Substitutions in a minibinder against a TraR/DksA family regulator

The surface covered by the binder was mostly helical, with a strip of hydrophobic side chains bordered by arginines and glutamates. It belongs to a TraR/DksA family transcriptional regulator from Oceanospirillales.

Target sequence, possibly one domain of the protein: MDYHSLKQRLKTRENELTQRIERIKQNMQQSANKDWSEQAQERENDEVMEALGHEAVQELRQVKQAIQRIDEDEYGTCEHCGQAIPEARLEIMPYTARCIRCADQQQAMNR

Starting binder, 79 residues: SLREELERKVKEAKELLAKVKSLLRPEQTYYARKHDKEVRVVAYIEQKAPNANDEELDFHIDLAQFVVEKAKELVAILQ

Co-folded model of the target and the binder:
């Protein structure tokens, strides 16, 4: 895998996520008063925007960590078990720091 | 047009979320919650888009693309 090209793609993703987060924040700051019939929908919309923002911030953190791991020659090595992460997995999820097994184990803990 | 682009992205997001739904098993509640959050984003877009100006439509296209990206990730995990 060409880590220089990968790092450039990750920096592009970093910028995209930063812009998305800013747009979400601006949307949440532009709330308007609603009558009684719209209160439930307004709360739902706020919850959706908050969840989107959280998701974007979490991905941004992963992207930044991936860039750092490339700089430290640790990219492609599972942070939990130390084994190589398959190239096919990295092509789909270039910012992942975990192999499939360790990622599955983490998700089983979240049940 | 921006509306046509949004419609294509929303359609793509819905197709991917339907695939995620078909792959989910009952014990996979963490992934079911992630799926449901993305469905709620699509519902938000569909609620807001009829009255959206061009800037808002561009934002909605970006959100739909984000849903597409997250749904593809879920498909990859669950396959």
């Amino acid at each position: 895998m060409d880590y220089h090209s990968l790092k450039q793609r990750l920096k592009t993703r970093e910028n995209e996520l930063t812009q998305r987060i800013e747009r979400i924040k601006q949307n949440m700051q532009q709330s308007a008063n609603k009558d009684w019939s719209e209160q439930a929908q307004e709360r739902e919309n706020d919850e959706v925007m908050e969840a989107l923002g959280h998701e974007a911030v979490q991905e941004l953190r992963q992207v930044k960590q991936a860039i750092q791991r490339i700089d430290e020659d640790e990219y492609g090595t599972c942070e939990h078990c130390g084994q190589a992460i398959p190239e096919a997995r990295l092509e789909i999820m270039p910012y992942t720091a975990r192999c499939i097994r360790c990622a599955d184990q983490q998700q089983a803990m979240n049940r | 047009s921006l509306r046509e682009e949004l419609e294509r992205k929303v359609k793509e997001a819905k197709e991917l979320l339907a695939k995620v739904k078909s792959l989910l098993r009952p014990e996979q509640t963490y992934y079911a919650r992630k799926h449901d959050k993305e469905v709620r984003v699509v519902a938000y877009i569909e609620q807001k888009a009829p009255n959206a100006n061009d800037e808002e439509l561009d934002f909605h296209i970006d959100l739909a693309q984000f849903v597409v990206e997250k749904a593809k990730e879920l498909v990859a995990i669950l396959q």

The binder met this surface with its second and third helices. Every structure and every effect on binding described here was computed rather than measured. Each design carried one substitution in the binder and was compared with the baseline, meaning the best design up to that point. Residues belong to the binder unless identified as the target's.

Upon substitution of tyrosine 44 to arginine, the complex was predicted to form about as readily. On helix 2, Tyr44 had hydrogen bonded to the target's Asn27 and rested against its Asn45, Val48 and Met49. Arginine preserved all but the contact with target Val48, which Arg40 picked up. A long side chain with a polar tip could apparently do much of the ring's work. The starting design remained the baseline.

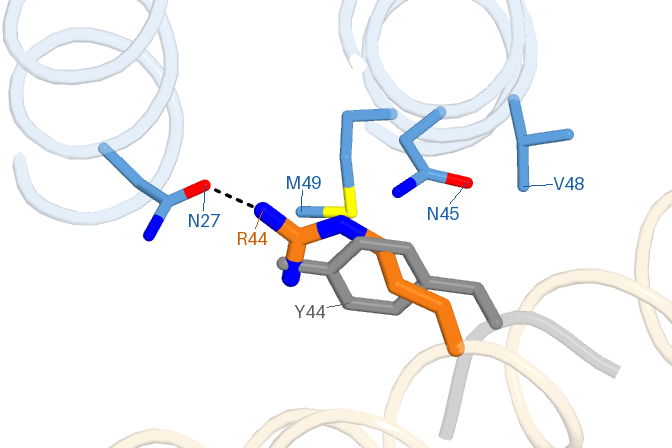
Tyrosine 44 to arginine, with the old side chain in gray, the new one in orange, and target Asn27, Asn45, Val48 and Met49 in blue. Here and below, any dashes link polar atoms that lie close in one sampled model; the text counts only contacts that most of the models share.

Tyrosine 31 to histidine was a probable wash for predicted binding. Either side chain at this helix 2 position hydrogen bonded to target Gln107, although the smaller histidine no longer lay against it. That extra packing seemed to matter little, and Tyr31 was kept.

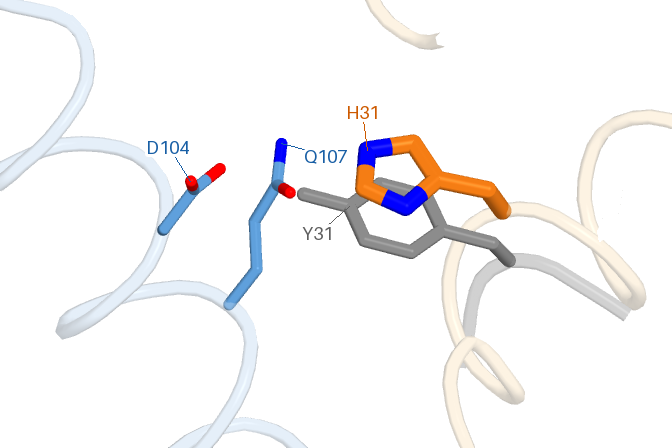
Tyrosine 31 to histidine, beside target Asp104 and Gln107.

It would seem that histidine 35 to glutamine left modelled affinity where it was. Neither residue made a lasting contact with the target from this spot on helix 2. Elsewhere, Glu73 gained a hydrogen bond to target Tyr95 and Ile77 reached target Met93, without evident benefit. The baseline did not change.

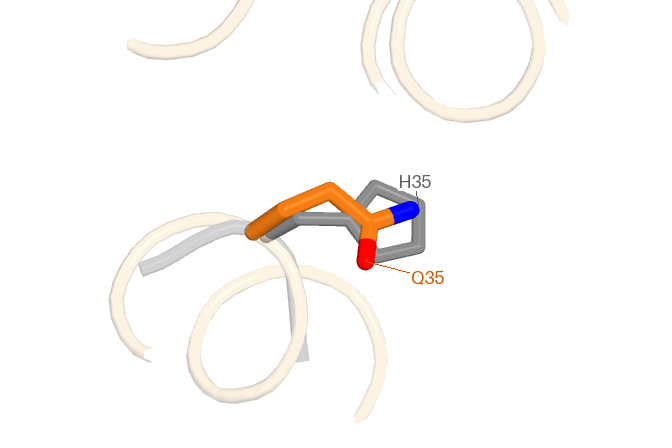
Histidine 35 to glutamine, with no target residue near enough to be drawn.

Upon substitution of phenylalanine 59 to glutamate, the complex was predicted to form far less readily. The ring, on helix 3, had lain across the target's Arg23, Ile24 and Asn27. With glutamate the binder could not be placed reliably, so there were no new contacts to interpret. The site probably needed a broad nonpolar face, even with a target arginine nearby to attract an acid. Phe59 stayed.

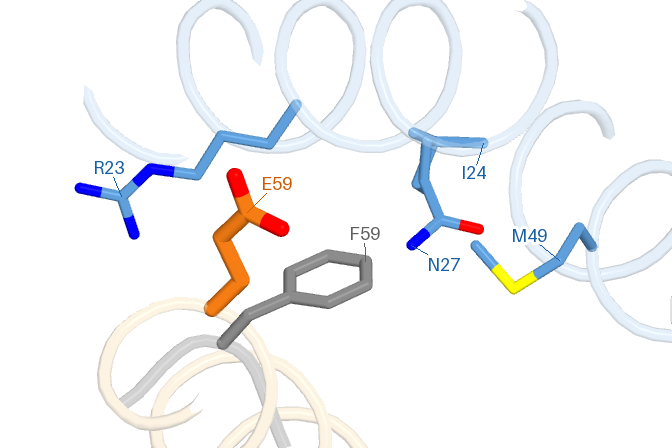
Phenylalanine 59 to glutamate, with target Arg23, Ile24, Asn27 and Met49.

Arginine 40 to histidine was a probable impairment to computed binding. From helix 2, Arg40 had formed salt bridges with target Glu44 and Glu47. Histidine, shorter and mostly uncharged, only grazed target Val48, and Gln47 lost its hydrogen bond to target Asn45. Leaving the acidic patch without a partner was the likely cost, and arginine was retained.

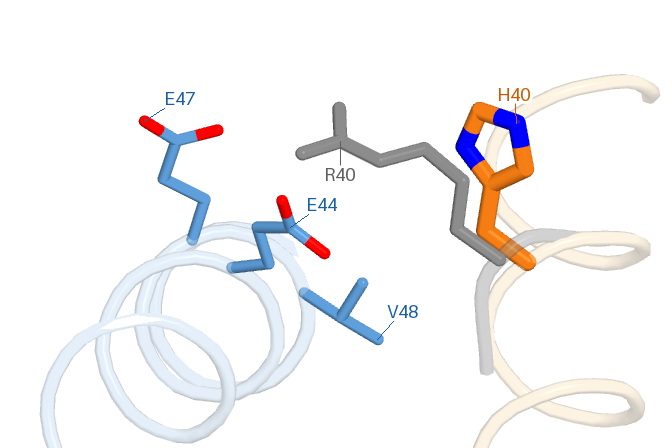
Arginine 40 to histidine, near target Glu44, Glu47 and Val48.

Lysine 48 to threonine appeared to leave predicted affinity lower. Both side chains merely brushed target Asn45, so their own contacts did not explain the drop. The neighboring Gln47 did lose its hydrogen bond to that residue, perhaps because threonine, which suits helices poorly, disturbed this part of helix 2. The substitution was set aside.

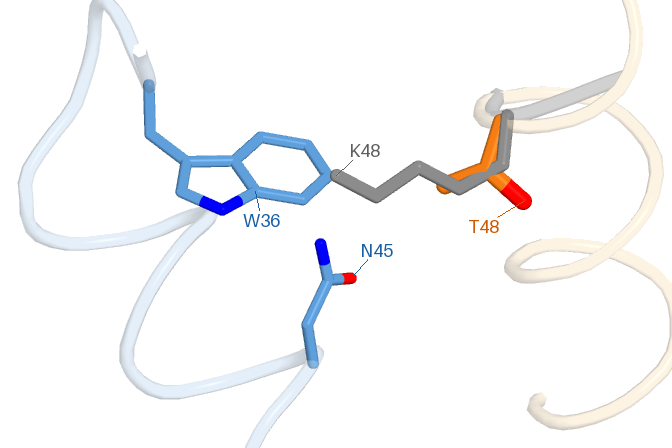
Lysine 48 to threonine, with target Trp36 and Asn45.

Upon substitution of glutamate 69 to tryptophan, the modelled complex formed less readily. Glu69, on helix 3, had paired with the target's Arg13 and Arg20 while sitting near its like-charged Glu59. Tryptophan instead leaned on target Arg13, Glu59 and Tyr95, and Phe66 shifted from target Glu55 and Ala56 to Glu59. The new packing apparently did not repay the lost salt bridges, so the baseline stood.

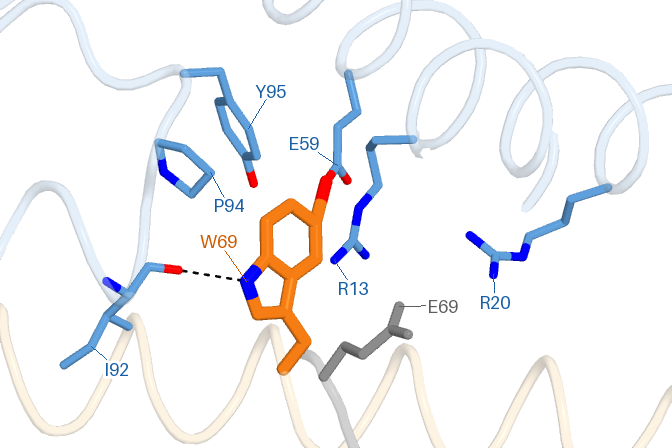
Glutamate 69 to tryptophan, among target residues including Arg13, Arg20, Glu59 and Tyr95.

For aspartate 62 to lysine, the prediction was a probable impairment. Asp62, on helix 3, had made a salt bridge with target Arg20. Reversing the charge removed it and put a positive group near target Arg23, while Phe66 lost contact with target Leu52. This basic stretch of the target seemed to prefer an acidic partner, and Asp62 was kept.

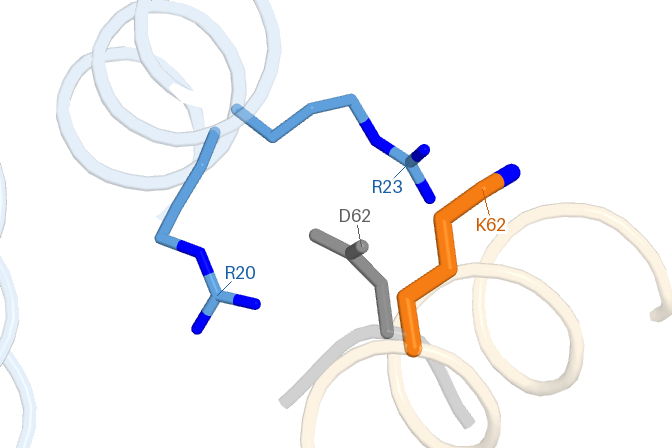
Aspartate 62 to lysine, beside target Arg20 and Arg23.

It would seem that lysine 70 to arginine lowered the expected affinity. Lys70, on helix 3, had run alongside target Glu55 and formed a salt bridge with target Glu59. Arginine had the same charge but lost the bridge and only skimmed target Glu55, with which Phe66 also lost contact. Its wider, flat tip may have fitted poorly here. Lysine remained.

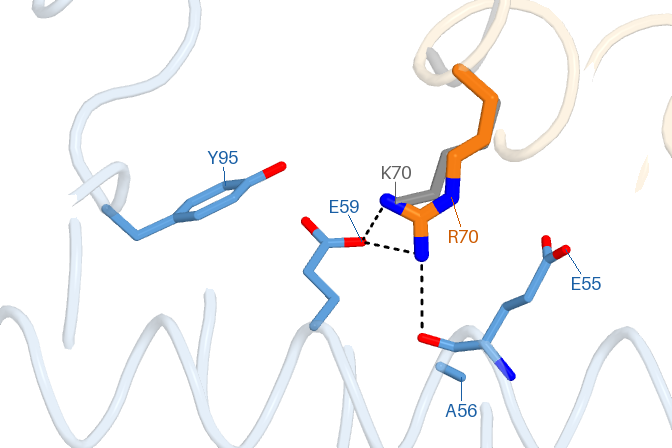
Lysine 70 to arginine, with target Glu55, Ala56, Glu59 and Tyr95.

Upon substitution of phenylalanine 59 to glutamine, the complex was computed to form much less readily. As with glutamate, no trustworthy bound arrangement emerged once the ring over target Arg23, Ile24 and Asn27 was gone. Because glutamine is neutral, the two results pointed to lost hydrophobic bulk as the common cause, more than to charge. The baseline kept its phenylalanine.

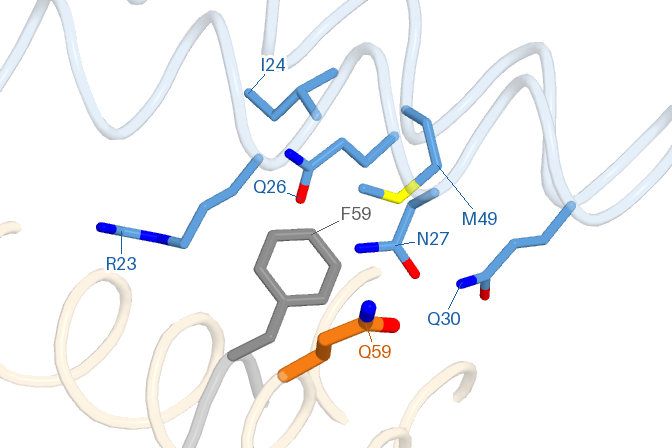
Phenylalanine 59 to glutamine, among target residues including Arg23, Ile24, Asn27 and Met49.

Leucine 63 to isoleucine was a probable improvement in predicted binding. Both isomers sat against target Leu52 from helix 3, and the differences lay elsewhere. Arg40 gained contact with target Val48, Phe66 with target Leu17 and Ile77 with target Met93, while Glu69 was no longer close to target Glu59. Moving the side chain's branch point may have let the helices settle more snugly. This design became the baseline.

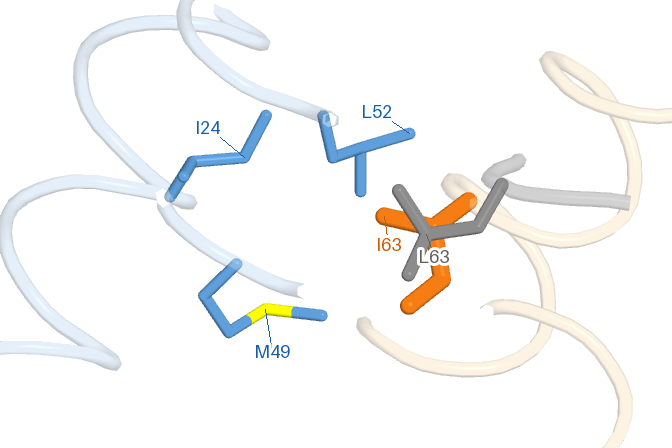
Leucine 63 to isoleucine, with target Ile24, Met49 and Leu52.

Aspartate 58 to tyrosine seemed to leave modelled affinity below that of the new baseline. Asp58, on helix 3, had formed a salt bridge with target Arg23, whereas tyrosine found no stable partner. Asp62 took up that arginine, but Ile77 slipped off target Met93. The rearrangement was apparently an incomplete replacement, and Asp58 was retained.

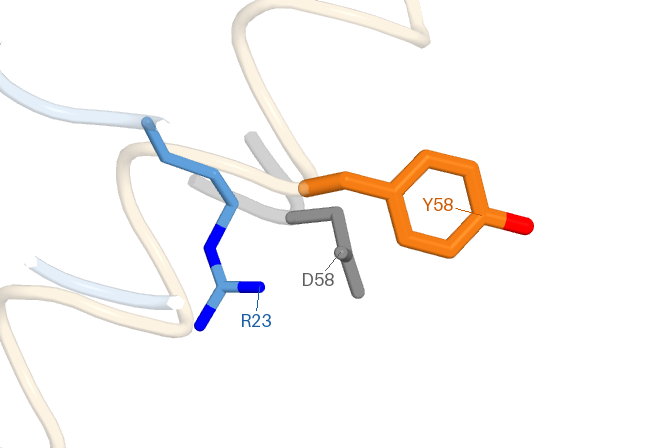
Aspartate 58 to tyrosine, beside target Arg23.

Upon substitution of glutamate 73 to lysine, the complex was predicted to form far less readily. Locally the change looked favorable, since this helix 3 position went from a like-charge approach to target Glu59 to a salt bridge with it. However, Val41 lost target Leu52, and Phe66 lost target Leu17 and Glu55. The new pair may have come at the expense of central packing. It was not carried forward.

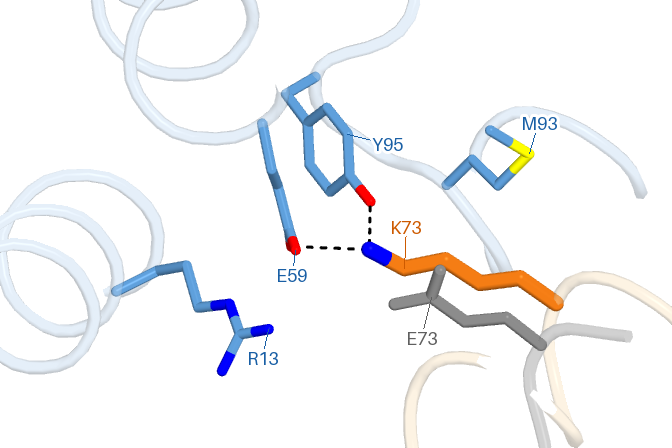
Glutamate 73 to lysine, with target Arg13, Glu59, Met93 and Tyr95.

Alanine 76 to tyrosine was computed to be a probable improvement. Near the end of helix 3, alanine had reached only target Ile92. Tyrosine spread across the target's Ala88, Arg89 and Ile92 and hydrogen bonded to the backbone of that arginine. Covering more of this helix seemingly outweighed the loss of contact between Tyr44 and target Val48. Tyr76 joined Ile63 in the baseline.

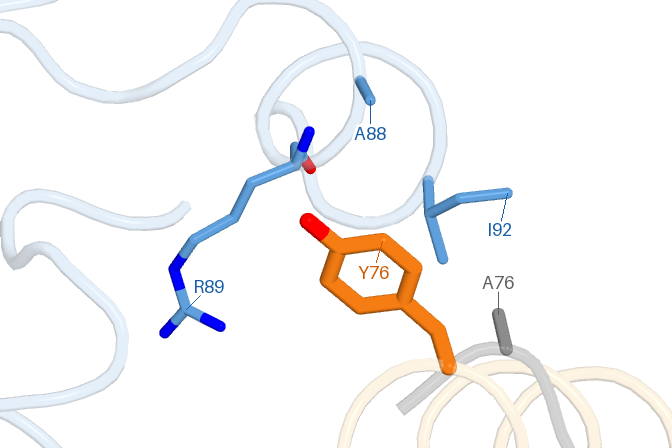
Alanine 76 to tyrosine, with target Ala88, Arg89 and Ile92.

It would seem that lysine 34 to tyrosine left predicted affinity far lower. In this baseline, Lys34 on helix 2 formed a salt bridge with target Glu55, but tyrosine made no persistent contact. Although Lys37 took over that bridge, Tyr31 lost its hydrogen bond to target Asp104 and Arg40 its bridge to target Glu44. The size of the drop may reflect this wider disturbance along the helix. Lys34 stayed.

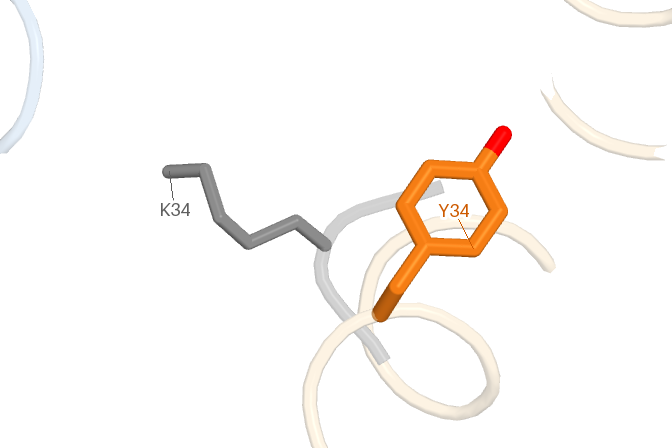
Lysine 34 to tyrosine, with the old binder laid onto the new pose and no target residue near enough to be drawn.

Upon substitution of glutamate 69 to valine, the modelled complex formed much less readily. The salt bridges to target Arg13 and Arg20 gave way to a glancing contact with target Ile92. Lys34 also parted from target Glu55, Phe59 from target Asn27 and Phe66 from target Leu17, suggesting that the glutamate helped to position the whole binder. The baseline was unchanged.

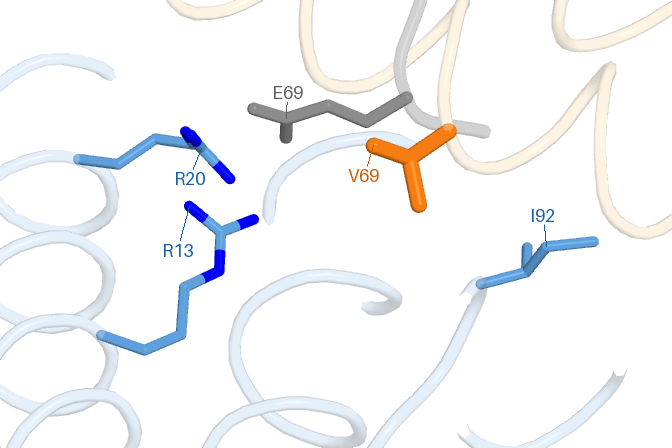
Glutamate 69 to valine, near target Arg13, Arg20 and Ile92.

Glutamate 69 to leucine was a probable impairment to predicted binding, and a large one. Leucine lost the same bridges and scarcely reached target Arg13. Val41 left target Leu52, and Tyr76 lost its hydrogen bond to the target backbone. Since leucine suits helices well, the missing charge best explained all three substitutions here, with tryptophan's extra packing perhaps softening its loss. Glu69 was kept.

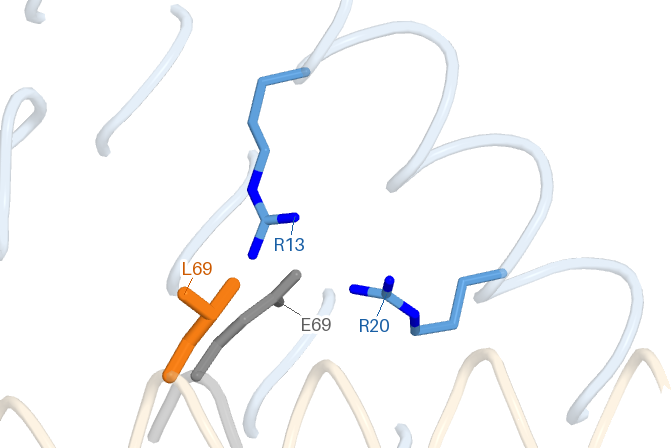
Glutamate 69 to leucine, beside target Arg13 and Arg20.

Glutamate 73 to tyrosine appeared to leave computed affinity far lower. In this baseline, Glu73 lay against the target's loop residues Met93 and Tyr95 and hydrogen bonded to the latter. Tyrosine kept only the methionine contact, while Tyr76 lost both target Ala88 and its bond to the backbone of target Arg89. A second ring one helical turn away may have displaced the first. The glutamate remained.

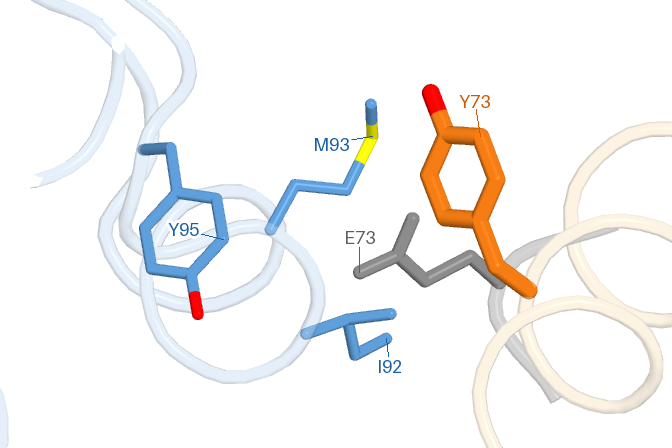
Glutamate 73 to tyrosine, with target Ile92, Met93 and Tyr95.

Upon substitution of tyrosine 30 to histidine, the complex was predicted to form about as readily. From helix 2, both rings rested on target Gln107 and hydrogen bonded to it, so histidine seemed an adequate stand-in. The bridge between Lys34 and target Glu55 disappeared at no clear cost, suggesting that its loss alone had not caused the large drop with Tyr34. The baseline kept Tyr30.

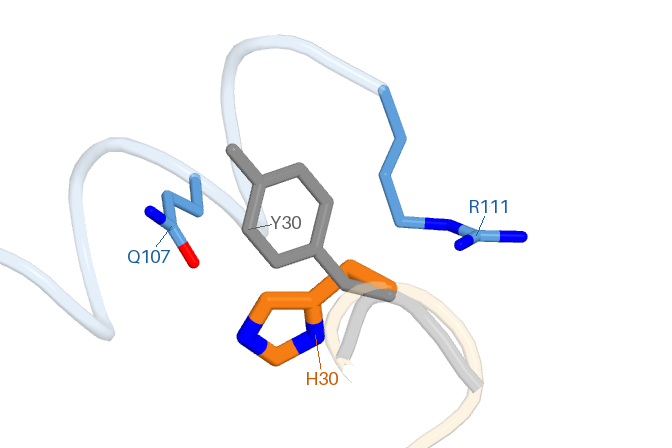
Tyrosine 30 to histidine, near target Gln107 and Arg111.

The best design overall carried leucine 63 to isoleucine and alanine 76 to tyrosine. It was predicted to bind far better than the starting design, and its interface was modelled with confidence.

Final sequence: SLREELERKVKEAKELLAKVKSLLRPEQTYYARKHDKEVRVVAYIEQKAPNANDEELDFHIDIAQFVVEKAKELVYILQ

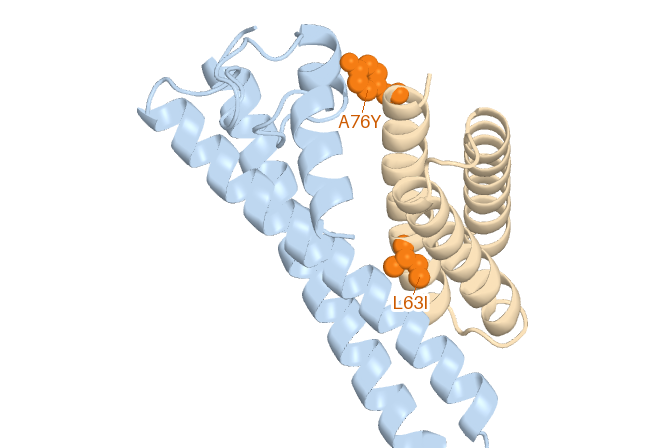
The whole final complex, with the target in pale blue, the binder in pale orange, and the substituted Ile63 and Tyr76 side chains as orange spheres.

Taken together, the predictions favored a binder with a hydrophobic center. Phe59 covered target Ile24 and its surroundings and tolerated neither polar replacement. Isoleucine was preferred to leucine at position 63, against target Leu52. Val41 and Phe66 shared that patch, though neither was varied. At the edge, tyrosine at position 76 was preferred to alanine, extending the interface over target Ala88, Arg89 and Ile92.

Around this center, the predictions favored complementary charges: Asp58, Asp62 and Glu69 facing the target's Arg13, Arg20 and Arg23, and Lys34, Arg40, Lys48 and Lys70 facing its glutamates. Glu73, beside target Tyr95, was best left alone despite a nearby like charge. Positions 30 and 31 accepted histidine and position 44 accepted arginine, each retaining a hydrogen bond, while position 35 made no lasting contact and accepted glutamine. The changes to avoid were making position 59 polar, trading charged residues for rings or nonpolar side chains, reversing the charge at 62 or 73, and replacing lysine with threonine at 48 or even with arginine at 70.